# Mutational analysis of a nanobody designed against α-SNAP

The target is N-ethylmaleimide sensitive fusion protein attachment protein alpha (α-SNAP), isoform CRA_c, from Boreoeutheria, possibly a single domain of it: MDTSGKQAEAMALLAEAERKVKNSQSFFSGLFGGSSKIEEACEIYARAANMFKMAKNWSAAGNAFCQAAQLHLQLQSKHDAATCFVDAGNAFKKADPQEAINCLMRAIEIYTDMGRFTIAAKHHISIAEIYETELVDVEKAIAHYEQSADYYKGEESNSANLSG

The starting binder is a 124-residue nanobody: QVQLVESGGGLVQAGDSLTLSCAASGRTSGILANGWFRQHPGKEREFVASITVRLGSTYYADSVKGRFTISRDDVKNMVYLQMNSLKPEDTAVYYCAAIVLLDEDNPDDRYAYWGQGTQVTVSS

Here is the predicted structure of the unmutated complex.
Amino acid sequence: MDTSGKQAEAMALLAEAERKVKNSQSFFSGLFGGSSKIEEACEIYARAANMFKMAKNWSAAGNAFCQAAQLHLQLQSKHDAATCFVDAGNAFKKADPQEAINCLMRAIEIYTDMGRFTIAAKHHISIAEIYETELVDVEKAIAHYEQSADYYKGEESNSANLSG
Amino acid sequence: QVQLVESGGGLVQAGDSLTLSCAASGRTSGILANGWFRQHPGKEREFVASITVRLGSTYYADSVKGRFTISRDDVKNMVYLQMNSLKPEDTAVYYCAAIVLLDEDNPDDRYAYWGQGTQVTVSS
Repeated sequence: MDTSGKQAEAMALLAEAERKVKNSQSFFSGLFGGSSKIEEACEIYARAANMFKMAKNWSAAGNAFCQAAQLHLQLQSKHDAATCFVDAGNAFKKADPQEAINCLMRAIEIYTDMGRFTIAAKHHISIAEIYETELVDVEKAIAHYEQSADYYKGEESNSANLSG
Repeated sequence: QVQLVESGGGLVQAGDSLTLSCAASGRTSGILANGWFRQHPGKEREFVASITVRLGSTYYADSVKGRFTISRDDVKNMVYLQMNSLKPEDTAVYYCAAIVLLDEDNPDDRYAYWGQGTQVTVSS
């Protein structure tokens, strides 16, 4: 695997994404729709993140996904921002478990604001698994499993049938 | 078109700190990003850290995050790698890298330039 080549290309993509963000703020871009350049930057940050992932550089991948997430928030694209925060959390999972939890909490906040409670509950389970396996903190793992169950509160009778 | 010269390597003890420097010369106005890579004996070169020129965003390899810090001095055309809490596994030849855009109208026309490397040896 050519990991140094992929990571050098990721460096180049990160610089390109920043150029597009900077260019979206120019006078002429404001006249001709600068949000298109920010949308391109989001895609480029995600490409860079995936190249870091392919090279197994998990922290750099997570950080690049966080950049894409923040740009999606600028675009008011909440679903895409939450998706990128989940991707960041998944990338950080083994390399920086606390940062993974931080990113997943950001996604949960967004999904909760959108009324997407089932998907928020699934990410609480992901956080619980990180506490259990990576941080070995059973008490916090249980707390997050219980918060997931609280999101399913209105389906407690149905949940008991499904889990049983 | 861009020349990169690393300095600051040497022999240190585990737990010590060391600062690597990289001087850029030539057509430096096209530099978009700087980075550090390292090569352990018998292994391929691996990424250590990078910094973008415009926003100063930094990215680190998992093995060095929290211990190493990359920075730039734009006035001096210098890139630094501050290495704290050094471990024997940090022993490697460290290479400075730069991503250079040759044509502003063609962002695909970009190239990576590399220094010749500086040896860092961390003994227990």

Residues are numbered sequentially along each chain, not by an antibody scheme. All structures and binding effects described here are computed, and none has been measured.

The site is mostly helical. Near the target's N-terminus, the nonpolar Met11, Ala12 and Leu14 lie among the charged Glu9, Glu16, Glu18 and Arg19. The binder's framework meets Met11, its CDR3 lies over Ala12, and its CDR2 reaches from Glu18 to a second patch around Ala60. The starting design is the first lead, and each variant is built on and compared with the current lead.

1. Were the binder to take on Tyr59→Trp, the predicted result would be a large loss of binding. In the lead, this CDR2 tyrosine packs against the target's Leu14, Ala60, Asn63 and Ala64. The variant cannot be placed on the target with confidence, so its contacts are unknown. The larger indole may not fit a space bordered by helices.

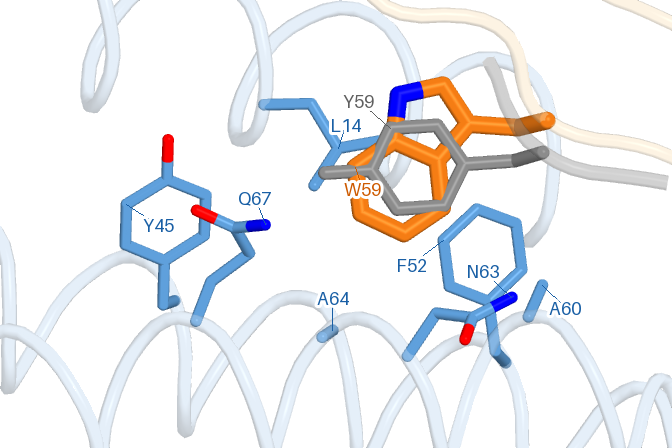
Tyr59→Trp beside target Leu14, Ala60, Asn63 and Ala64, with the old side chain in gray, the new one in orange and target residues in blue. Here and below, any dashes link polar atoms that lie close in one sampled model; the description keeps to bonds found in a majority of the models.

2. As long as Leu55→Gln/Ser57→Asp is included, the binder is expected to fall far short of the current lead. Both CDR2 residues originally hydrogen-bond to the target's Glu18, Leu55 through its backbone while also packing against it. No reliable pose emerges for the variant. Aspartate could repel Glu18 and glutamine gives up a nonpolar surface, but their effects cannot be separated.

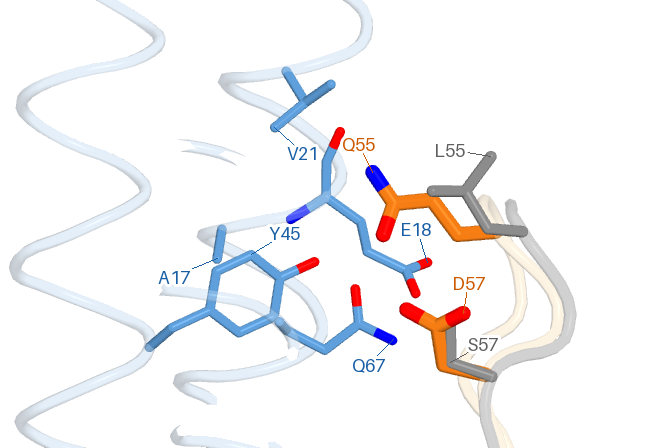
Leu55→Gln/Ser57→Asp laid onto the earlier pose, near target Glu18, Val21 and Gln67.

3. For Arg110→Tyr, predicted binding to the target is steady. The CDR3 arginine forms salt bridges with the target's Glu9 and Glu16 and packs on Ala12, whereas tyrosine keeps only the packing. Elsewhere, the binder's Arg54 no longer sits close to the like-charged target Arg19. Either that relief offsets the loss or the bridges contribute little, as is common for exposed ion pairs. The mutation is not kept.

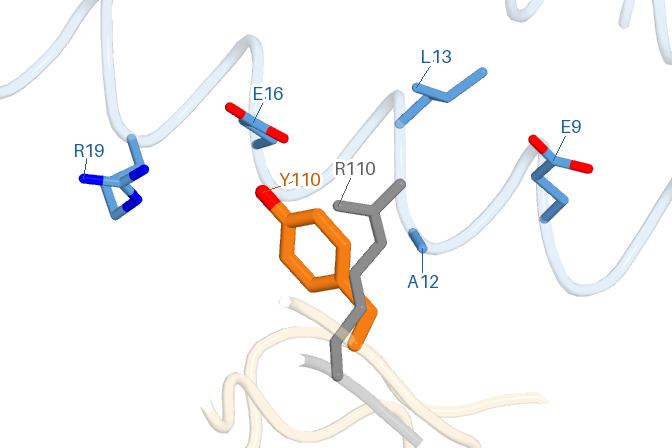
Arg110→Tyr with target Glu9, Ala12 and Glu16.

4. In binding terms, the Leu32→Pro/Leu101→Ile variant is predicted to be severely impaired. Leu32 in CDR1 only grazes the target's Ala15 and Arg19, and Leu101 in CDR3 only grazes Arg19. Such faint contacts do not explain why the variant lacks a dependable pose. Proline restricts the backbone and isoleucine branches close to it, so either might disturb the shape of a loop.

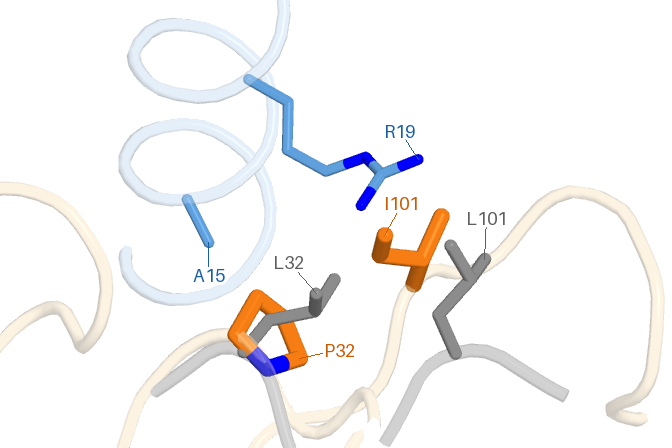
Leu32→Pro/Leu101→Ile laid onto the earlier pose, beside target Ala15 and Arg19.

5. If the binder took on Arg54→Tyr/Arg110→Ser, modelled binding would improve. Arg54 in CDR2 holds a positive charge against the target's Arg19. Tyrosine removes that charge, packs on Glu18 and Lys22, and hydrogen-bonds to Gln25 and, through its backbone, to Glu18. Ser110 gives up both salt bridges and scarcely reaches Ala12. The new contacts point to position 54 as the source of the gain, although neither mutation is tested alone. This variant becomes the lead.

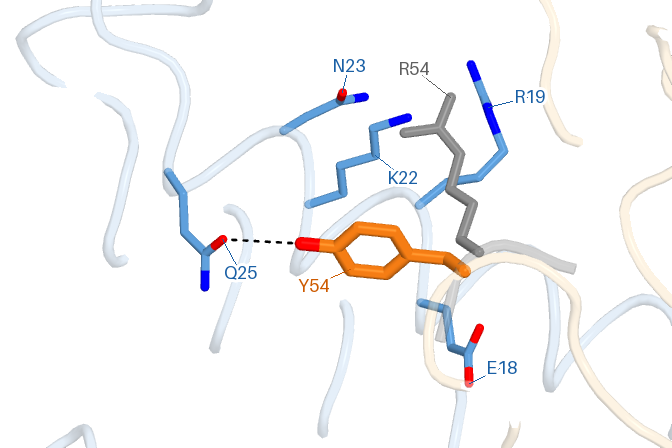
Arg54→Tyr with target Glu18, Arg19, Lys22 and Gln25.

6. With Tyr54→Ile/Ser57→Leu included, the binder is predicted to outbind the current lead. Ile54 loses the bond to the target's Gln25 but keeps the backbone bond to Glu18 and packs on Glu18, Arg19 and Lys22. Leu57 exchanges serine's hydrogen bond to Glu18 for packing on Gln67, and framework Arg45 gains contact with target Ser4. Long polar side chains have nonpolar stems, and covering these may be worth more than the lost hydrogen bonds. Both mutations are carried forward.

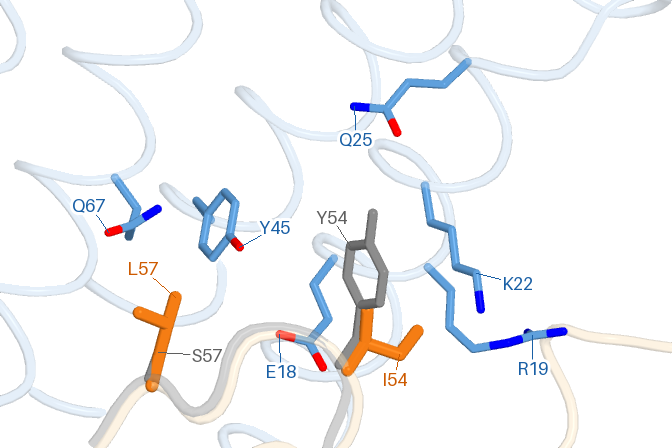
Tyr54→Ile/Ser57→Leu with target Glu18, Arg19, Lys22, Gln25 and Gln67.

7. For Ser110→Tyr, computed binding is higher. Where serine hardly meets the target, tyrosine packs on Glu9 and Ala12 and hydrogen-bonds to the Glu9 backbone. The binder's Leu101 also settles onto Ala12, Ala15 and Glu16, and its Asp108 is no longer close to the like-charged Glu16, although Leu32 and Phe37 lose some packing. The ring appears to help seat CDR3 on the helix. In variant 3 tyrosine only matched arginine, but here it replaces a much smaller residue in a different background. This variant becomes the lead.

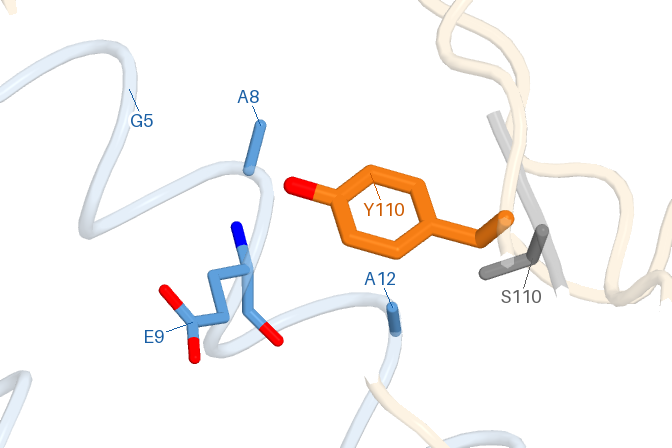
Ser110→Tyr with target Gly5, Ala8, Glu9 and Ala12.

8. The binding of the Tyr59→Glu variant is predicted to be greatly impaired. The ring that rests on the target's Leu14, Ala60, Asn63 and Ala64 is gone, and the complex can no longer be modelled with confidence. A carboxylate is probably costly to bury in this uncharged patch. Together with variant 1, this suggests that both size and chemistry matter at position 59.

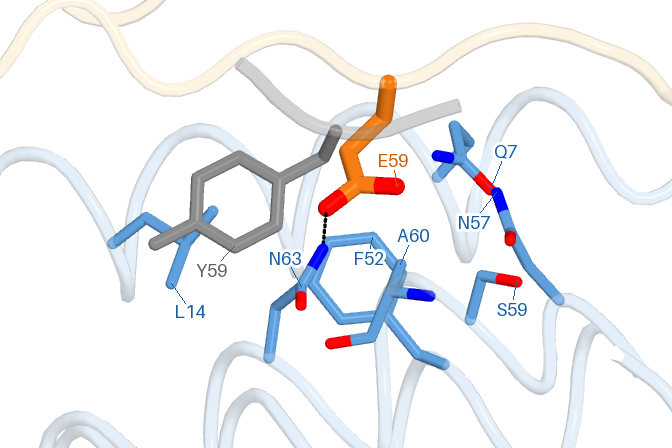
Tyr59→Glu with target Leu14, Phe52, Ala60 and Asn63.

9. Introducing Thr52→Val/Asp103→Thr would leave predicted binding essentially unchanged. In CDR2, valine loses threonine's hydrogen bond to the target's Glu18 but extends its packing to Leu14 and Ala15. In CDR3, Thr103 loses the backbone bond to Arg19, and the neighbouring Glu104 loses bonds to target Lys20 and Asn23. Added packing may balance the lost polar contacts. The lead stands.

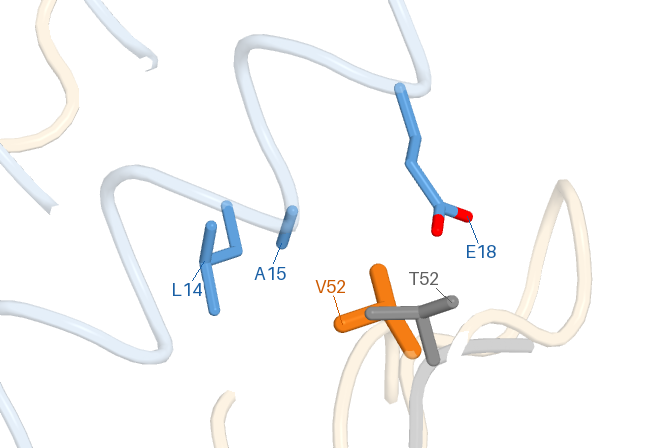
Thr52→Val with target Leu14, Ala15 and Glu18.

10. With Asp103→Glu/Asp105→Asn in CDR3, the binder is expected to track the current lead closely. Glu103 preserves the backbone bond to the target's Arg19, while Asn105 replaces a salt bridge to Lys20 with a hydrogen bond. A neutral polar partner thus seems adequate for Lys20, at least in this combination. Neither mutation is kept.

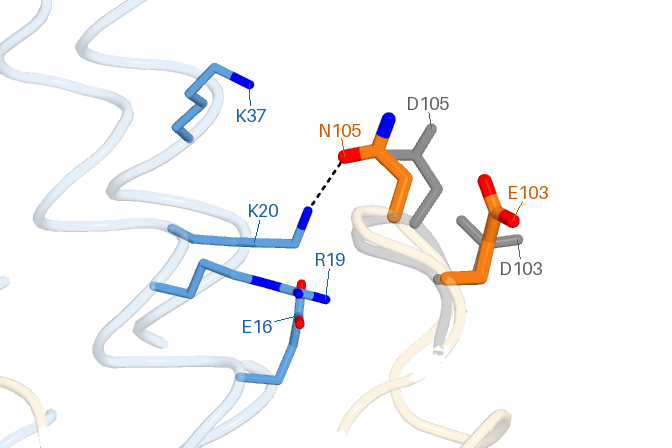
Asp103→Glu/Asp105→Asn with target Glu16, Arg19, Lys20 and Lys37.

11. For Ile54→Leu/Leu57→Pro, predicted binding is lower. Leu54 retains the contacts with the target's Glu18 and Arg19 but loses Lys22. Pro57 no longer packs on Gln67 and only brushes Glu18. Both positions cover less of the target, and proline may also strain CDR2, but this pair alone cannot show which matters more.

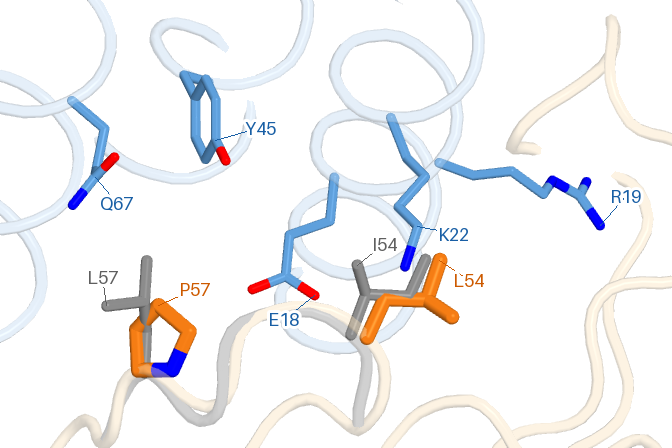
Ile54→Leu/Leu57→Pro with target Glu18, Arg19, Lys22 and Gln67.

12. Binding of the Tyr110→Lys variant is modelled as impaired. Lysine still packs on the target's Ala12 and forms a salt bridge with Glu16, but it loses both contacts with Glu9. The binder's Leu101 also lifts away from Ala12, Ala15 and Glu16, reversing its gain in variant 7. One ion pair apparently does not replace the ring and the packing that accompanies it.

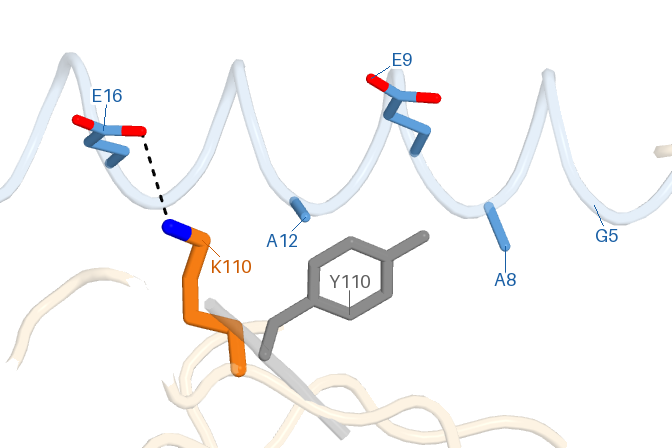
Tyr110→Lys with target Glu9, Ala12 and Glu16.

13. Were the binder to acquire Ser50→Asp, the expected result would be a sharp loss of binding. Both the old and the new CDR2 residue pack on the target's Met11, so the likely cost is a charge pressed against a hydrophobic side chain. CDR3 contacts shift as well: Leu101 leaves target Ala15, and Glu104 trades Lys20 and Lys37 for a salt bridge with Arg19.

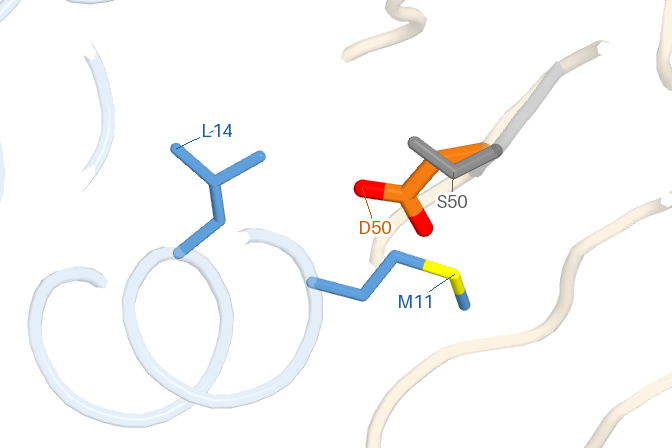
Ser50→Asp with target Met11 and Leu14.

14. While it carries Ile54→Asp/Asp108→Ala, the binder is predicted to underperform the current lead by a wide margin. Asp54 keeps the backbone bond and gains a salt bridge with the target's Lys22, but it loses packing on Arg19 and brings a negative charge close to Glu18. In CDR3, Ala108 makes no lasting contact, which removes both an unfavourable approach to Glu9 and a salt bridge with Arg47. The repulsion at Glu18, the lost bridge or both could be responsible.

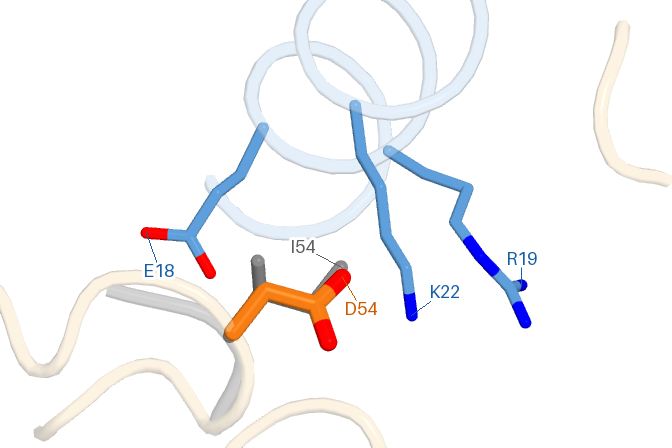
Ile54→Asp with target Glu18, Arg19 and Lys22.

15. For Ile99→Leu/Tyr110→Asn, computed binding is much lower. In the lead, Ile99 of CDR3 packs on the target's Met11 and Ala12, while Tyr110 covers Ala12 and Glu9. The variant has no trustworthy pose. Altering both residues may undo the packing around Ala12. Since an earlier lead docks with serine at position 110, loss of the ring is unlikely to be the whole explanation.

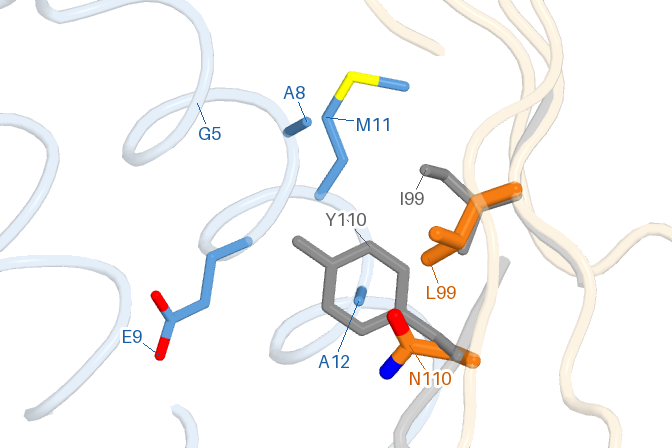
Ile99→Leu/Tyr110→Asn laid onto the earlier pose, with target Glu9, Met11 and Ala12.

16. In binding terms, the Ile54→Leu variant is predicted to be about unchanged. As in variant 11, leucine keeps the backbone bond to the target's Glu18, packs on Glu18 and Arg19, and loses Lys22. The binder's Glu104 also loses its contacts with Lys20 and Lys37, at no evident cost. Because Leu54 alone is tolerated, the decline in variant 11 most likely comes from Pro57. The lead is retained.

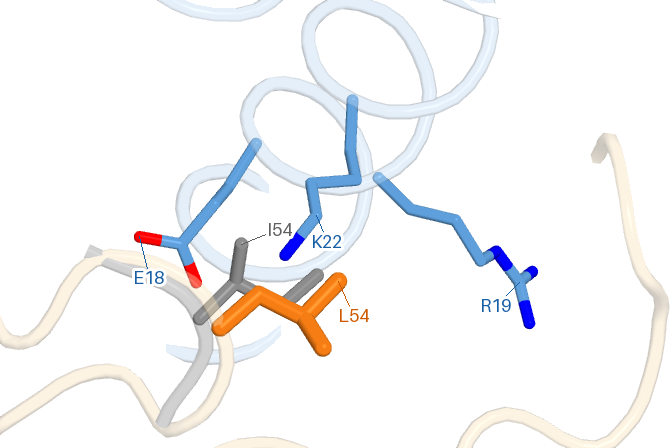
Ile54→Leu with target Glu18, Arg19 and Lys22.

The best design overall is variant 7, which differs from the start by Arg54→Ile/Ser57→Leu/Arg110→Tyr. It has a confidently modelled interface and is predicted to bind far better than the starting nanobody.

Its sequence is: QVQLVESGGGLVQAGDSLTLSCAASGRTSGILANGWFRQHPGKEREFVASITVILGLTYYADSVKGRFTISRDDVKNMVYLQMNSLKPEDTAVYYCAAIVLLDEDNPDDYYAYWGQGTQVTVSS

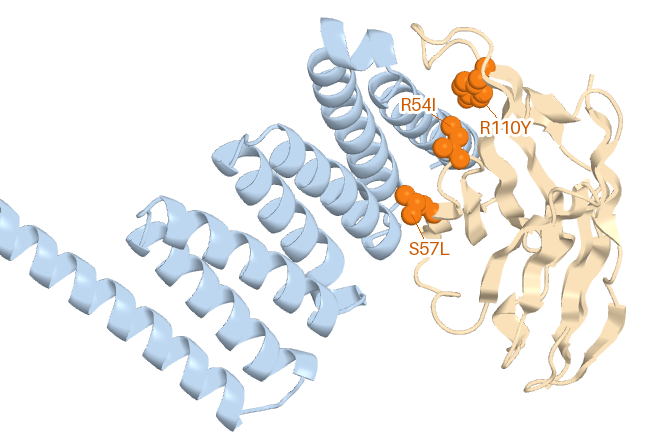
The final complex, with the target in pale blue, the binder in pale orange and the side chains that differ from the start as orange spheres.

For this target, the predictions favour close, uncharged packing along the N-terminal helix. The binder's Phe37, Phe47, Ile99 and small, neutral Ser50 surround target Met11, while Tyr59 covers the patch formed by Leu14 and Ala60. Position 54 suits isoleucine or leucine, lying on the stems of target Glu18 and Arg19, and the backbones of positions 54 and 55 hydrogen-bond to Glu18. Leucine at 57 reaches target Gln67. Tyrosine at 110 is preferred to serine or lysine, apparently working with Leu101 to cover target Ala12. The polar CDR3 positions 103 and 105 seem more permissive.

The predictions argue against aspartate at 50, tryptophan or glutamate at 59, and probably proline at 57. Charges at 54, acidic or polar replacements at 55 and 57, and changes at 32, 99 or 101 also warrant caution, although that evidence comes only from paired mutations. Despite the many charges on this surface, a new salt bridge is a poor guide to predicted binding, and in these variants it does not make up for lost packing.